Recognition of a charged, helical surface on an ABC transporter family protein by a nanobody

The site considered here poses a mixed chemical problem. It is built largely from helices, and its exposed face alternates between small greasy patches and charged side chains of both signs. A binder must therefore bury hydrophobic groups in the patches while placing its own charges beside opposite ones, and a residue that suits one spot may be poorly suited to its neighbour. The target was an ABC transporter family protein from Alphaproteobacteria; such proteins commonly use ATP to drive transport across membranes. The binder was a nanobody of 126 residues. No binding was measured: every structure and every effect described below was computed by a structure prediction model.

Target sequence: MFEMKRVNVYRGTQHILHDIDLKILPGRFTALIGPNGSGKSTLLSSMANTVAIQSGHVELGSKQLVSYSRRELARQMAFLPQHVHTPVGMSVRELLAQGRFPWRSWLGGWSSEDEDAVSRAVALCGIEQLIDRPLQSLSGGQLQRAWIAMTLVQDTPVILLDEPTTFLDVANQLSLLDLLSVLRDAGRTVVAILHDLNQAARYADQLVMLKDGRVVAEGATQHVFNVPNIDKVFSVRSRMLDDPETGIAMCIASSWA
Starting nanobody sequence: QVQLVESGGGLVQAGGSLRLSCAASGRTSRLIEMGWFRQAQGKEREFVATIILRLGRAYYTNSVKGRFTISRDDATNTVYLQMNSLKPEDTAIYYCAADKGSSNGFLTSPSGVDYWGQGTQVTVSS

Predicted complex (target, then binder):
Amino acid sequence: MFEMKRVNVYRGTQHILHDIDLKILPGRFTALIGPNGSGKSTLLSSMANTVAIQSGHVELGSKQLVSYSRRELARQMAFLPQHVHTPVGMSVRELLAQGRFPWRSWLGGWSSEDEDAVSRAVALCGIEQLIDRPLQSLSGGQLQRAWIAMTLVQDTPVILLDEPTTFLDVANQLSLLDLLSVLRDAGRTVVAILHDLNQAARYADQLVMLKDGRVVAEGATQHVFNVPNIDKVFSVRSRMLDDPETGIAMCIASSWA
Amino acid sequence: QVQLVESGGGLVQAGGSLRLSCAASGRTSRLIEMGWFRQAQGKEREFVATIILRLGRAYYTNSVKGRFTISRDDATNTVYLQMNSLKPEDTAIYYCAADKGSSNGFLTSPSGVDYWGQGTQVTVSS
Repeated sequence: MFEMKRVNVYRGTQHILHDIDLKILPGRFTALIGPNGSGKSTLLSSMANTVAIQSGHVELGSKQLVSYSRRELARQMAFLPQHVHTPVGMSVRELLAQGRFPWRSWLGGWSSEDEDAVSRAVALCGIEQLIDRPLQSLSGGQLQRAWIAMTLVQDTPVILLDEPTTFLDVANQLSLLDLLSVLRDAGRTVVAILHDLNQAARYADQLVMLKDGRVVAEGATQHVFNVPNIDKVFSVRSRMLDDPETGIAMCIASSWA
Repeated sequence: QVQLVESGGGLVQAGGSLRLSCAASGRTSRLIEMGWFRQAQGKEREFVATIILRLGRAYYTNSVKGRFTISRDDATNTVYLQMNSLKPEDTAIYYCAADKGSSNGFLTSPSGVDYWGQGTQVTVSS
């Protein structure tokens, strides 16, 4: 279980996260939502131990995050940041192989377990036809699926994803969210930054709503996803309608004229 | 409770084809995966193919890739295994299997199976 205790993060002189107290429930799909500049990426990065925390601390499994070695932490969680640098001259196969790094022994070489993990991630992400293609030859959506597959090859109980639906068309966005739901159903903890409020409400068990570096509301989606909280966080007028197929509340947002 | 009922087994000559079916009934809404395992005489039960029901994504053991295809019919909660280019070493009892999320990704280990069918014999003559 991830727990943030009075976490404060600065970027230069700017105070980005303000006394964050937050518990991420294990085996759940948690969506982080909020306006641009609310601190979502910084929050996720602090959970991934990729940004320095000024005060407070983050715990994973009742152990402080900073006390994990890089290898120990990489066995517990995988992190896909919003912006990744695509290596020149690398194939999809080579990228996925790098995701096995935490599990390979110094002298052990490439095991059958590594091969199985790559094969499973390729199948989960539906990228069999891309496996031998250079990364630079892929569309933005294909490249995103390859990076998601690399994240899955790491085979961790916790998966952190910063805006993973970017560059995907609607069909592929829904396919990815279905995949994340399957991983959650299989017992993994999924935390994702999502921009589409209705996708977040439909797919996430838990919501965390951020504004100005503070948690404004958090909890079960059905309790948190409401007109007052949407107004507080996004400053928009909204109405709630039930999806006739699923019964899940949908937000119809509008601007004030 | 979930019940799995296999059909379609039989005797076939090497190079032939068979199509196995597995119909799931009962409380099927929590099933994540369905698939096939097989057990040859004197051997342990081994993974053959599985499909994640929500995604339609399939995974195969290496010895059957390109010859076997697993598919699903969402309307009937039925999973099929199309077995082409059959070999004598494919001779086994084929078991339908399903899980509710005890596997890590794909259901490839018998220990991760929550529900088993009764099995259907496939015999491939040389």

Residues were numbered sequentially along each chain, not by an antibody scheme. In the starting model, the nanobody's Ile32 (CDR1) lay against the target's Asp185, and its Ile52 and Leu55 (CDR2) covered Val182, Leu55 also reaching Asp178 and Leu179. The binder's Arg54 formed a salt bridge with the target's Asp178, Arg57 sat near Leu124 and Gly126, and Tyr59 touched Ser119 and Arg120. From CDR3, Phe106 covered the target's Arg120, Ala123 and Leu124.

1. The first design carried p.Arg57Asn/Phe106Arg. Arg57, in CDR2, had hydrogen-bonded through its side chain to the backbone of the target's Leu124 and to Ser175, and had rested on Gly126, although the like-charged Arg145 was close. Phe106, in CDR3, had covered the target's Arg120, Ala123 and Leu124. The consequence of p.Arg57Asn/Phe106Arg for complex formation with the target was predicted to be a large loss, and the starting design was retained. The model gave no trustworthy placement for either new residue. Arginine at 106 probably exchanged an aromatic surface for a charge beside the target's Arg120, but the two mutations cannot be separated.

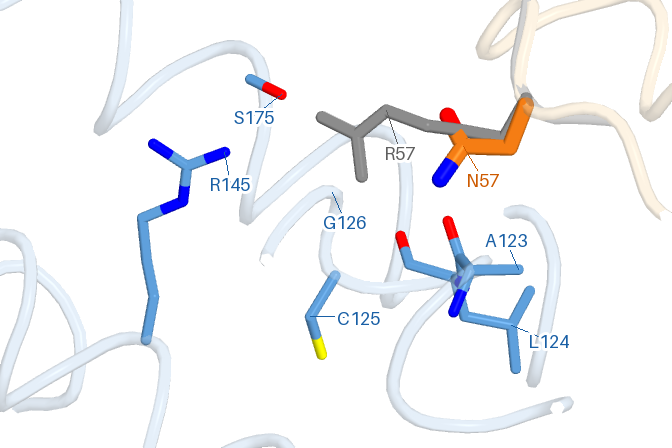
Close-up of p.Arg57Asn laid onto the earlier pose, with the old side chain in gray, the new one in orange and the target's Ala123, Leu124, Cys125, Gly126, Arg145 and Ser175 in blue. Throughout, dashed lines are the polar contacts of just the one model drawn; the text goes by what most predictions agree on, which may be fewer bonds.

2. The next design carried p.Leu55His alone. Leu55, in CDR2, had packed against the target's Asp178, Leu179 and Val182. The predicted consequence of p.Leu55His was strongly weakened binding, and the starting design was again kept. No reliable pose was obtained, so no new contacts can be described. Because the mutation stood alone, the loss can be assigned to it; the likely reason is that polar histidine was a poor substitute for leucine against Leu179 and Val182.

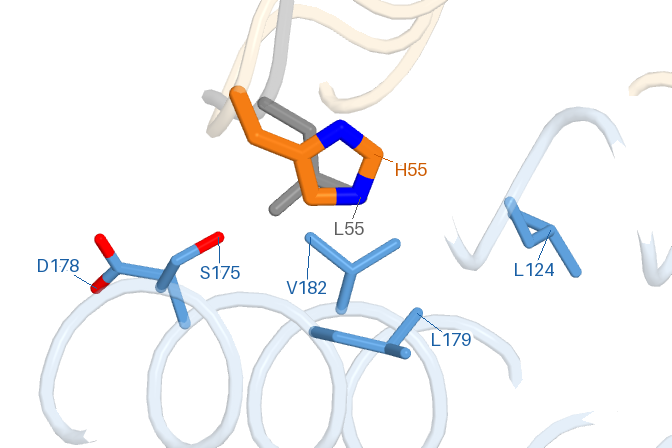
Close-up of p.Leu55His laid onto the earlier pose, with the target's Leu124, Ser175, Asp178, Leu179 and Val182.

3. The third design carried p.Ser103Arg. Ser103, in CDR3, had only grazed the target's Ala186. Consider p.Ser103Arg, which was predicted to improve binding plainly; it was carried forward as the best design so far. The backbone of Arg103 now hydrogen-bonded to the target's Arg188, and the residue lay against Arg188 despite the like charge. The gain probably came from reach, since arginine's long side chain can cover surface that serine's cannot.

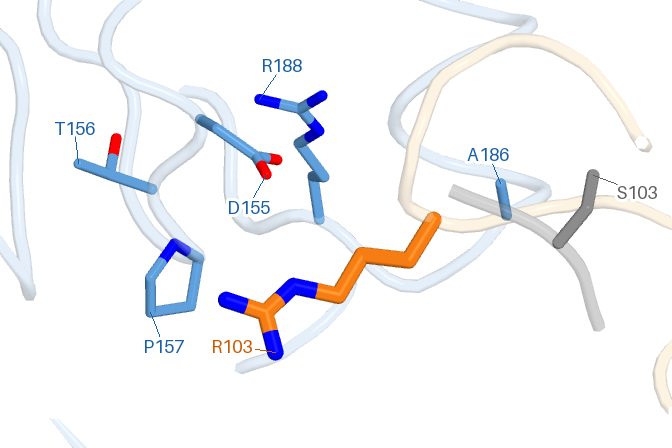
Close-up of p.Ser103Arg, the old binder laid onto the new pose, with the target's Asp155, Thr156, Pro157, Ala186 and Arg188.

4. The next design carried p.Ile52Val/Arg54Ser, both in CDR2. Ile52 had packed on the target's Val182. Arg54 had touched Asp178 and Val182 and formed a salt bridge with Asp178, with the target's Arg184 close by. Seemingly, the variant's predicted affinity for the target was far lower than that of the best design so far, which was left unchanged. Neither new residue could be placed with confidence. Serine has no charge with which to answer Asp178, which may account for much of the loss, whereas valine is only slightly smaller than isoleucine; the pair was not tested apart.

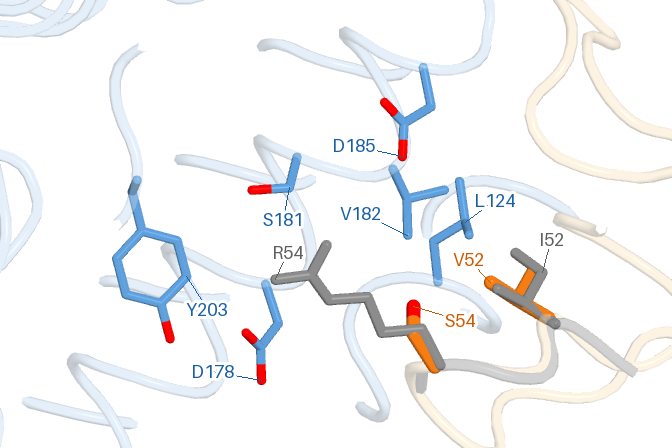
Close-up of p.Ile52Val/Arg54Ser, with the target's Leu124, Asp178, Ser181, Val182, Asp185 and Tyr203.

5. The design p.Arg57Ile/Phe106Tyr returned to two positions already examined. Arg57 hydrogen-bonded to the backbone of the target's Leu124 and to Ser175, and packed on Leu124 and Gly126; Phe106 covered Arg120, Ala123 and Leu124. Should p.Arg57Ile/Phe106Tyr be adopted, the model predicted, the target would be held far more weakly, and the mutations were not kept. The whole pose shifted. Ile57 packed on the target's Ala123 and Leu124, while Tyr106 moved to Ala117, Arg120 and Asp155. The binder's Glu33 and Arg54 gained salt bridges with the target's Arg120 and Asp185, but Arg54 no longer packed on Asp178, the backbone hydrogen bond from Arg103 to Arg188 was lost, and Asn104 left Arg120. Isoleucine cannot make the side-chain hydrogen bonds of arginine, which may have helped to loosen the original arrangement.

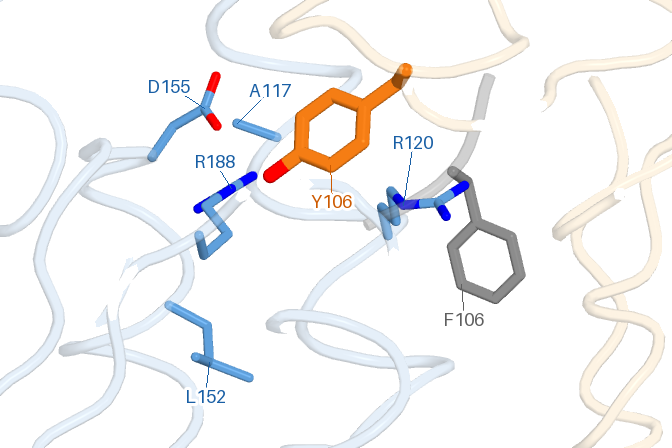
Close-up of p.Phe106Tyr, the old binder laid onto the new pose, with the target's Ala117, Arg120, Leu152, Asp155 and Arg188.

6. The next design carried p.Leu55Pro/Gly105Ala. Leu55 packed on the target's Asp178, Leu179 and Val182, and Gly105, in CDR3, only brushed Leu124. Once this variant was considered, binding of the nanobody to the target was expected to fall far below that of the best design so far, which therefore stood. No dependable pose emerged. Proline's rigid ring may not have suited a loop position that leucine had filled, although the contribution of alanine at 105 remains unknown.

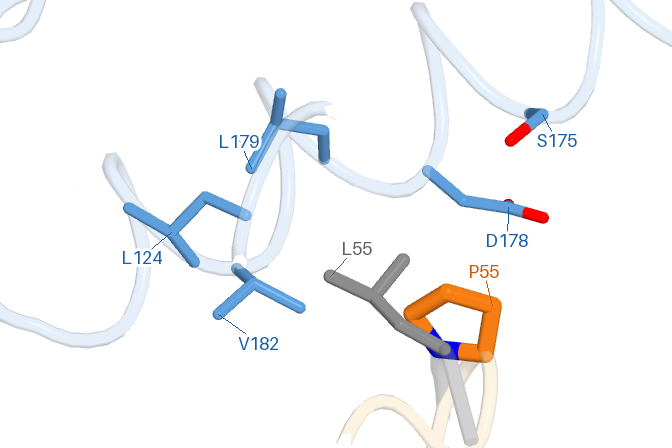
Close-up of p.Leu55Pro laid onto the earlier pose, with the target's Leu124, Ser175, Asp178, Leu179 and Val182.

7. The following design carried p.Asp99Gly/Asn104Arg, both in CDR3. Asp99 had made no steady contact with the target, and Asn104 had packed on the target's Arg120. The predicted consequence of p.Asp99Gly/Asn104Arg for complex formation was a plain gain, and both mutations were carried forward. Arg104 formed a salt bridge with the target's Asp155 and packed on it, while its backbone hydrogen-bonded to Arg120, whose like charge lay nearby. Gly99 still touched nothing steadily. The new opposite-charge pairing with Asp155 is the likeliest source of the gain, but a share from glycine cannot be excluded.

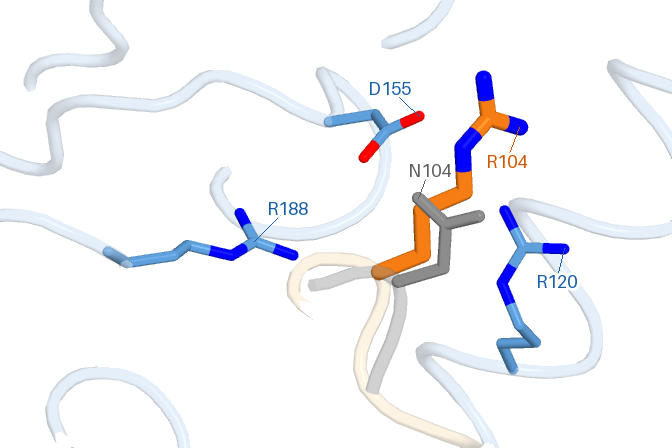
Close-up of p.Asn104Arg, with the target's Arg120, Asp155 and Arg188.

8. The design p.Ser102Asn/Arg103Lys altered neighbouring CDR3 residues. Ser102 only skimmed the target's Ala186. Arg103 now hydrogen-bonded through its side chain to the backbone of Thr156 and through its own backbone to Arg188, and packed on Pro157 and Arg188. The predicted consequence of p.Ser102Asn/Arg103Lys was greatly weakened binding, and neither mutation was retained. Asn102 and Lys103 made no steady contact with the target; nearby, Arg104 ceased to pack on Asp155 and Phe106 on Ala123. Lysine preserves the positive charge, so charge alone was apparently not enough at 103; arginine's broader, flatter end group may matter.

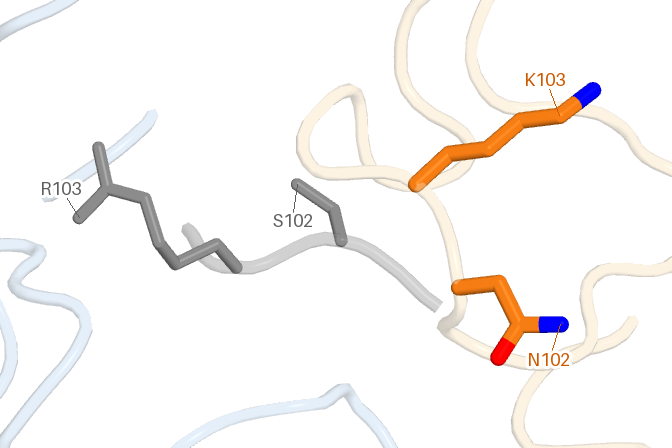
Close-up of p.Ser102Asn/Arg103Lys, the old binder laid onto the new pose, with no target residue close enough to be drawn.

9. The next design carried p.Ile52Val/Leu55Pro in CDR2. Ile52 packed on the target's Val182, and Leu55 on Asp178, Leu179 and Val182. Consider p.Ile52Val/Leu55Pro, which was predicted to worsen binding severely; the best design so far remained in place. Again no pose could be relied upon. Both mutations reduced the hydrophobic bulk available to Val182, a plausible reason for the loss, but their shares could not be divided.

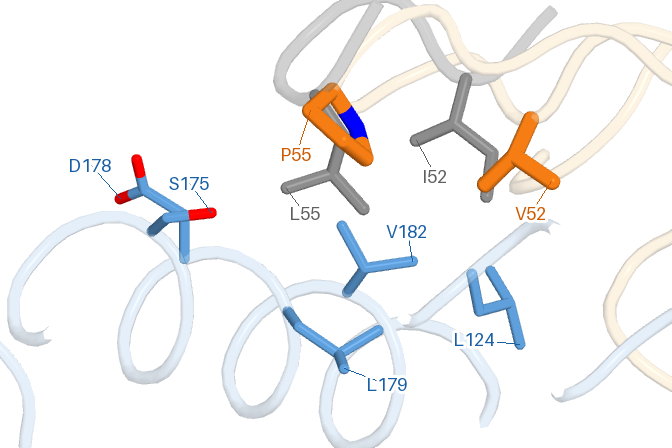
Close-up of p.Ile52Val/Leu55Pro, with the target's Leu124, Ser175, Asp178, Leu179 and Val182.

10. The design p.Arg54His/Arg103Gln replaced two arginines. Arg54 held its salt bridge with the target's Asp178 and packed on Asp178 and Val182; Arg103 kept its hydrogen bonds to Thr156 and Arg188 and its packing on Pro157 and Arg188. Seemingly, the variant's predicted affinity was far lower than that of the best design so far, and the arginines were kept. Neither replacement could be placed confidently. Glutamine is neutral and histidine largely so, which probably cost the attraction to Asp178, but the double mutation leaves the weight of each change open.

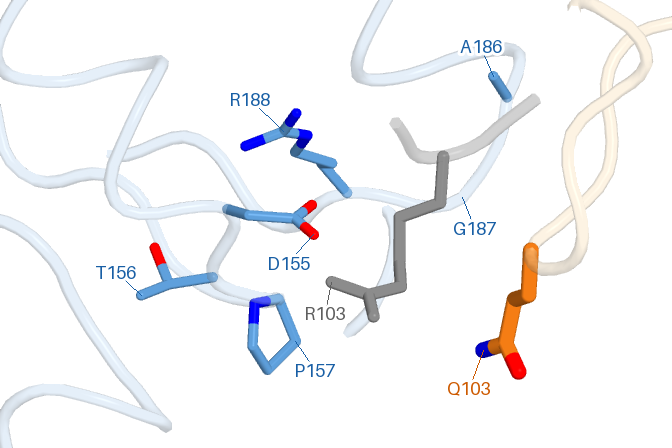
Close-up of p.Arg103Gln laid onto the earlier pose, with the target's Asp155, Thr156, Pro157, Ala186, Gly187 and Arg188.

11. The next design carried p.Gly105Leu/Gly112Glu in CDR3. Gly105 lightly touched the target's Leu124, Leu183 and Arg188, and Gly112 made no steady contact. Should p.Gly105Leu/Gly112Glu be adopted, the target was predicted to be held more tightly, by a plain margin, and the pair was carried forward. Leu105 packed on the target's Leu124, Val182 and Ala186, and its backbone hydrogen-bonded to Arg120. Elsewhere, Ile32 gained packing on Ala186 and Arg57 on Leu124, though Arg57 also came close to the like-charged Arg145. The gain plausibly reflected a hydrophobic side chain filling a greasy patch; Glu112 touched nothing steadily, and its effect was not isolated.

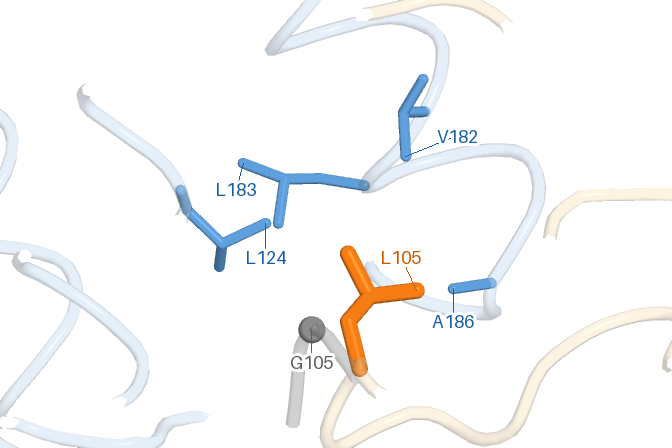
Close-up of p.Gly105Leu, with the target's Leu124, Val182, Leu183 and Ala186.

12. The design p.Leu55Phe/Arg57Thr followed. Leu55 packed on the target's Asp178, Leu179 and Val182; Arg57 packed on Ala123, Leu124 and Gly126, hydrogen-bonded through its side chain to the backbone of Leu124, and lay near Arg145. Once this variant was considered, predicted binding decreased plainly relative to the best design so far, which was retained. Phe55 kept all three of leucine's contacts, and Leu105 gained packing on Leu183, whereas Thr57 merely grazed Ala123. The shorter threonine's lost contacts offer the more visible explanation, though phenylalanine was not cleared of blame.

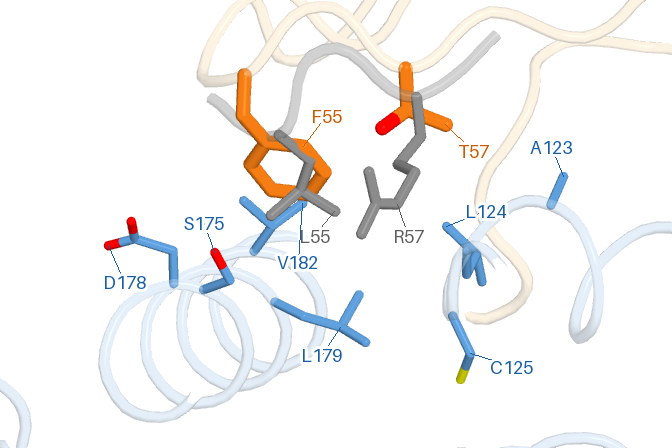
Close-up of p.Leu55Phe/Arg57Thr, with the target's Ala123, Leu124, Cys125, Ser175, Asp178, Leu179 and Val182.

13. The next design carried p.Leu55Ser/Ser102Arg. Leu55 made its usual contacts with the target's Asp178, Leu179 and Val182, and Ser102 grazed Ala186. The predicted consequence of p.Leu55Ser/Ser102Arg for complex formation was a plain loss, so neither mutation was kept. Ser55 made no steady contact with the target, while Arg102 touched Ala186 as faintly as serine had. Serine is small and polar, and probably left the hydrophobic patch uncovered; any effect of the added charge at 102 was not resolved.

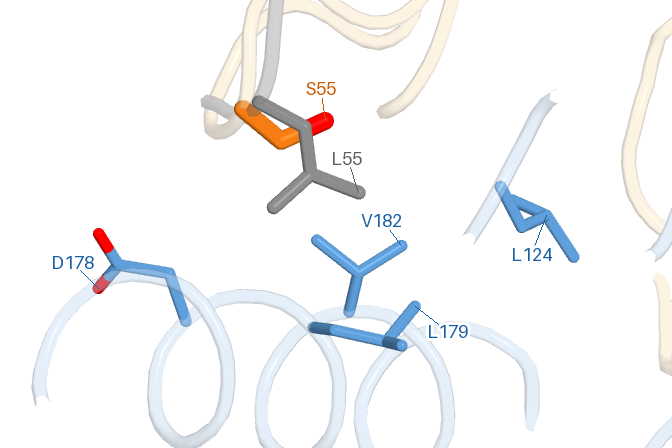
Close-up of p.Leu55Ser, with the target's Leu124, Asp178, Leu179 and Val182.

14. The design p.Ile32Leu/Phe106Leu exchanged one hydrophobic residue for another at two places. Ile32 packed on the target's Asp185 and Ala186; Phe106 packed on Arg120, Ala123 and Leu124, and its backbone hydrogen-bonded to Arg120. The predicted consequence of p.Ile32Leu/Phe106Leu was essentially preserved binding; with no clear advantage, the pair was not carried forward. Leu32 kept both contacts. Leu106 kept the backbone hydrogen bond and its packing on Arg120 and Leu124, but not on Ala123. Ile52 gained Leu124, and Arg57 gained packing on Cys125 and a side-chain hydrogen bond to its backbone. Similar hydrophobic character probably explains the tolerance.

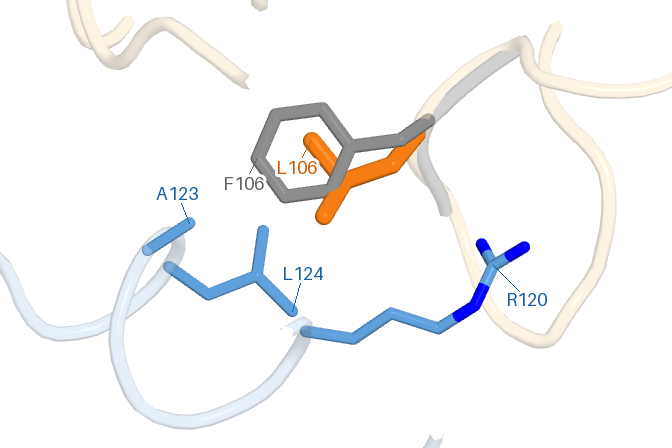
Close-up of p.Phe106Leu, with the target's Arg120, Ala123 and Leu124.

15. The next design carried p.Leu55Phe/Arg103Tyr. Leu55 covered the target's Asp178, Leu179 and Val182. Arg103 by now formed a salt bridge with Asp155, packed on Pro157 and Arg188, and hydrogen-bonded through its backbone to Arg188 and to the backbone of Ala186. Consider p.Leu55Phe/Arg103Tyr, which was predicted to worsen binding plainly; the best design so far was kept. Phe55 again reproduced leucine's contacts, and Leu105 gained Leu183. Tyr103 still packed on Pro157 and Arg188, retained the backbone hydrogen bond to Arg188, and reached the backbone of Thr156 with its side chain. Uncharged tyrosine could not, however, replace the salt bridge with Asp155, and Arg104 lost its own with Asp116. These lost charge pairings are a likely reason, though not an isolated one.

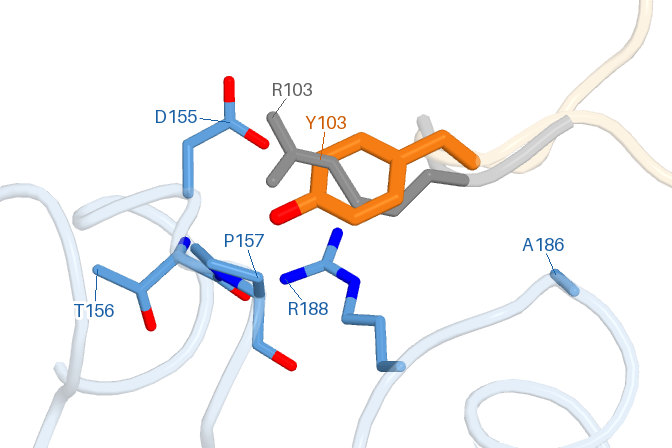
Close-up of p.Arg103Tyr, with the target's Asp155, Thr156, Pro157, Ala186 and Arg188.

16. The design p.Leu105Lys/Phe106Leu altered adjacent CDR3 residues. Leu105 packed on the target's Leu124, Val182 and Ala186, Phe106 on Arg120, Ala123 and Leu124, and the backbones of both hydrogen-bonded to Arg120. Seemingly, the variant's predicted affinity was far lower than that of the best design so far, which was left as it was. Lys105 turned to the target's Asp116 and formed a salt bridge, but abandoned the greasy patch; Leu106 kept Arg120 and Ala123. Both backbone hydrogen bonds disappeared, as did Tyr59's packing on Ser119 and Arg120, while Arg54 gained contacts with Ser181. Since p.Phe106Leu had been tolerated alongside p.Ile32Leu, suspicion falls on lysine, whose charge suits a hydrophobic patch poorly.

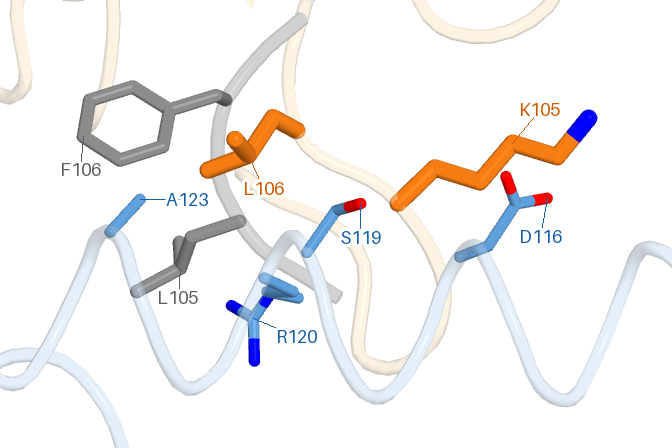
Close-up of p.Leu105Lys/Phe106Leu, the old binder laid onto the new pose, with the target's Asp116, Ser119, Arg120 and Ala123.

The best design overall was therefore the one reached with p.Gly105Leu/Gly112Glu, which also carried p.Ser103Arg and p.Asp99Gly/Asn104Arg. It was predicted to bind far better than the starting nanobody, with a confidently modelled interface.

Final nanobody sequence: QVQLVESGGGLVQAGGSLRLSCAASGRTSRLIEMGWFRQAQGKEREFVATIILRLGRAYYTNSVKGRFTISRDDATNTVYLQMNSLKPEDTAIYYCAAGKGSRRLFLTSPSEVDYWGQGTQVTVSS

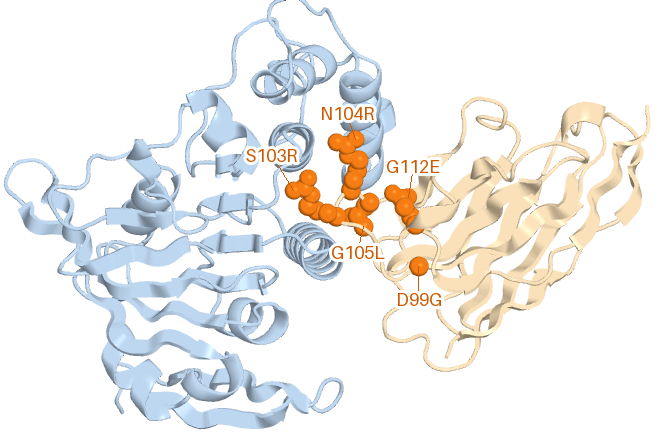
The whole final complex, with the target in pale blue, the nanobody in pale orange and the side chains that differ from the start as orange spheres.

Taken together, the predictions favored a binder that matched the two characters of this surface separately. Over the target's Leu179 and Val182, they favored leucine at binder position 55: histidine alone was strongly disfavored, and proline, serine and phenylalanine each appeared only in losing pairs. Phenylalanine kept the contacts, so contact alone did not guarantee success. Isoleucine at 52 belonged to the same patch, but valine was tried only beside other changes. At 105, leucine was favored against Leu124, Val182 and Ala186, and lysine appeared unsuitable. At 106, a hydrophobic side chain seemed to be needed; leucine could stand in for phenylalanine in one pairing, whereas arginine and tyrosine occurred only in designs that lost heavily.

Opposite the target's acidic residues, the predictions favored arginine: at 54 for Asp178, at 103 for Asp155 and the neighbouring loop, and at 104 for Asp155 and Asp116. Only the gain from arginine at 103 was isolated, and lysine, glutamine and tyrosine there all accompanied losses. Arginine at 57 was also favored, apparently for its reach and hydrogen bonding rather than for an opposite charge, since the target's Arg145 lay nearby. What the predictions advised against was polar or charged groups over the greasy patches, and short or neutral replacements for the arginines that hold the acidic rim. The changes at 99 and 112 touched nothing steadily, and their value remains unsettled.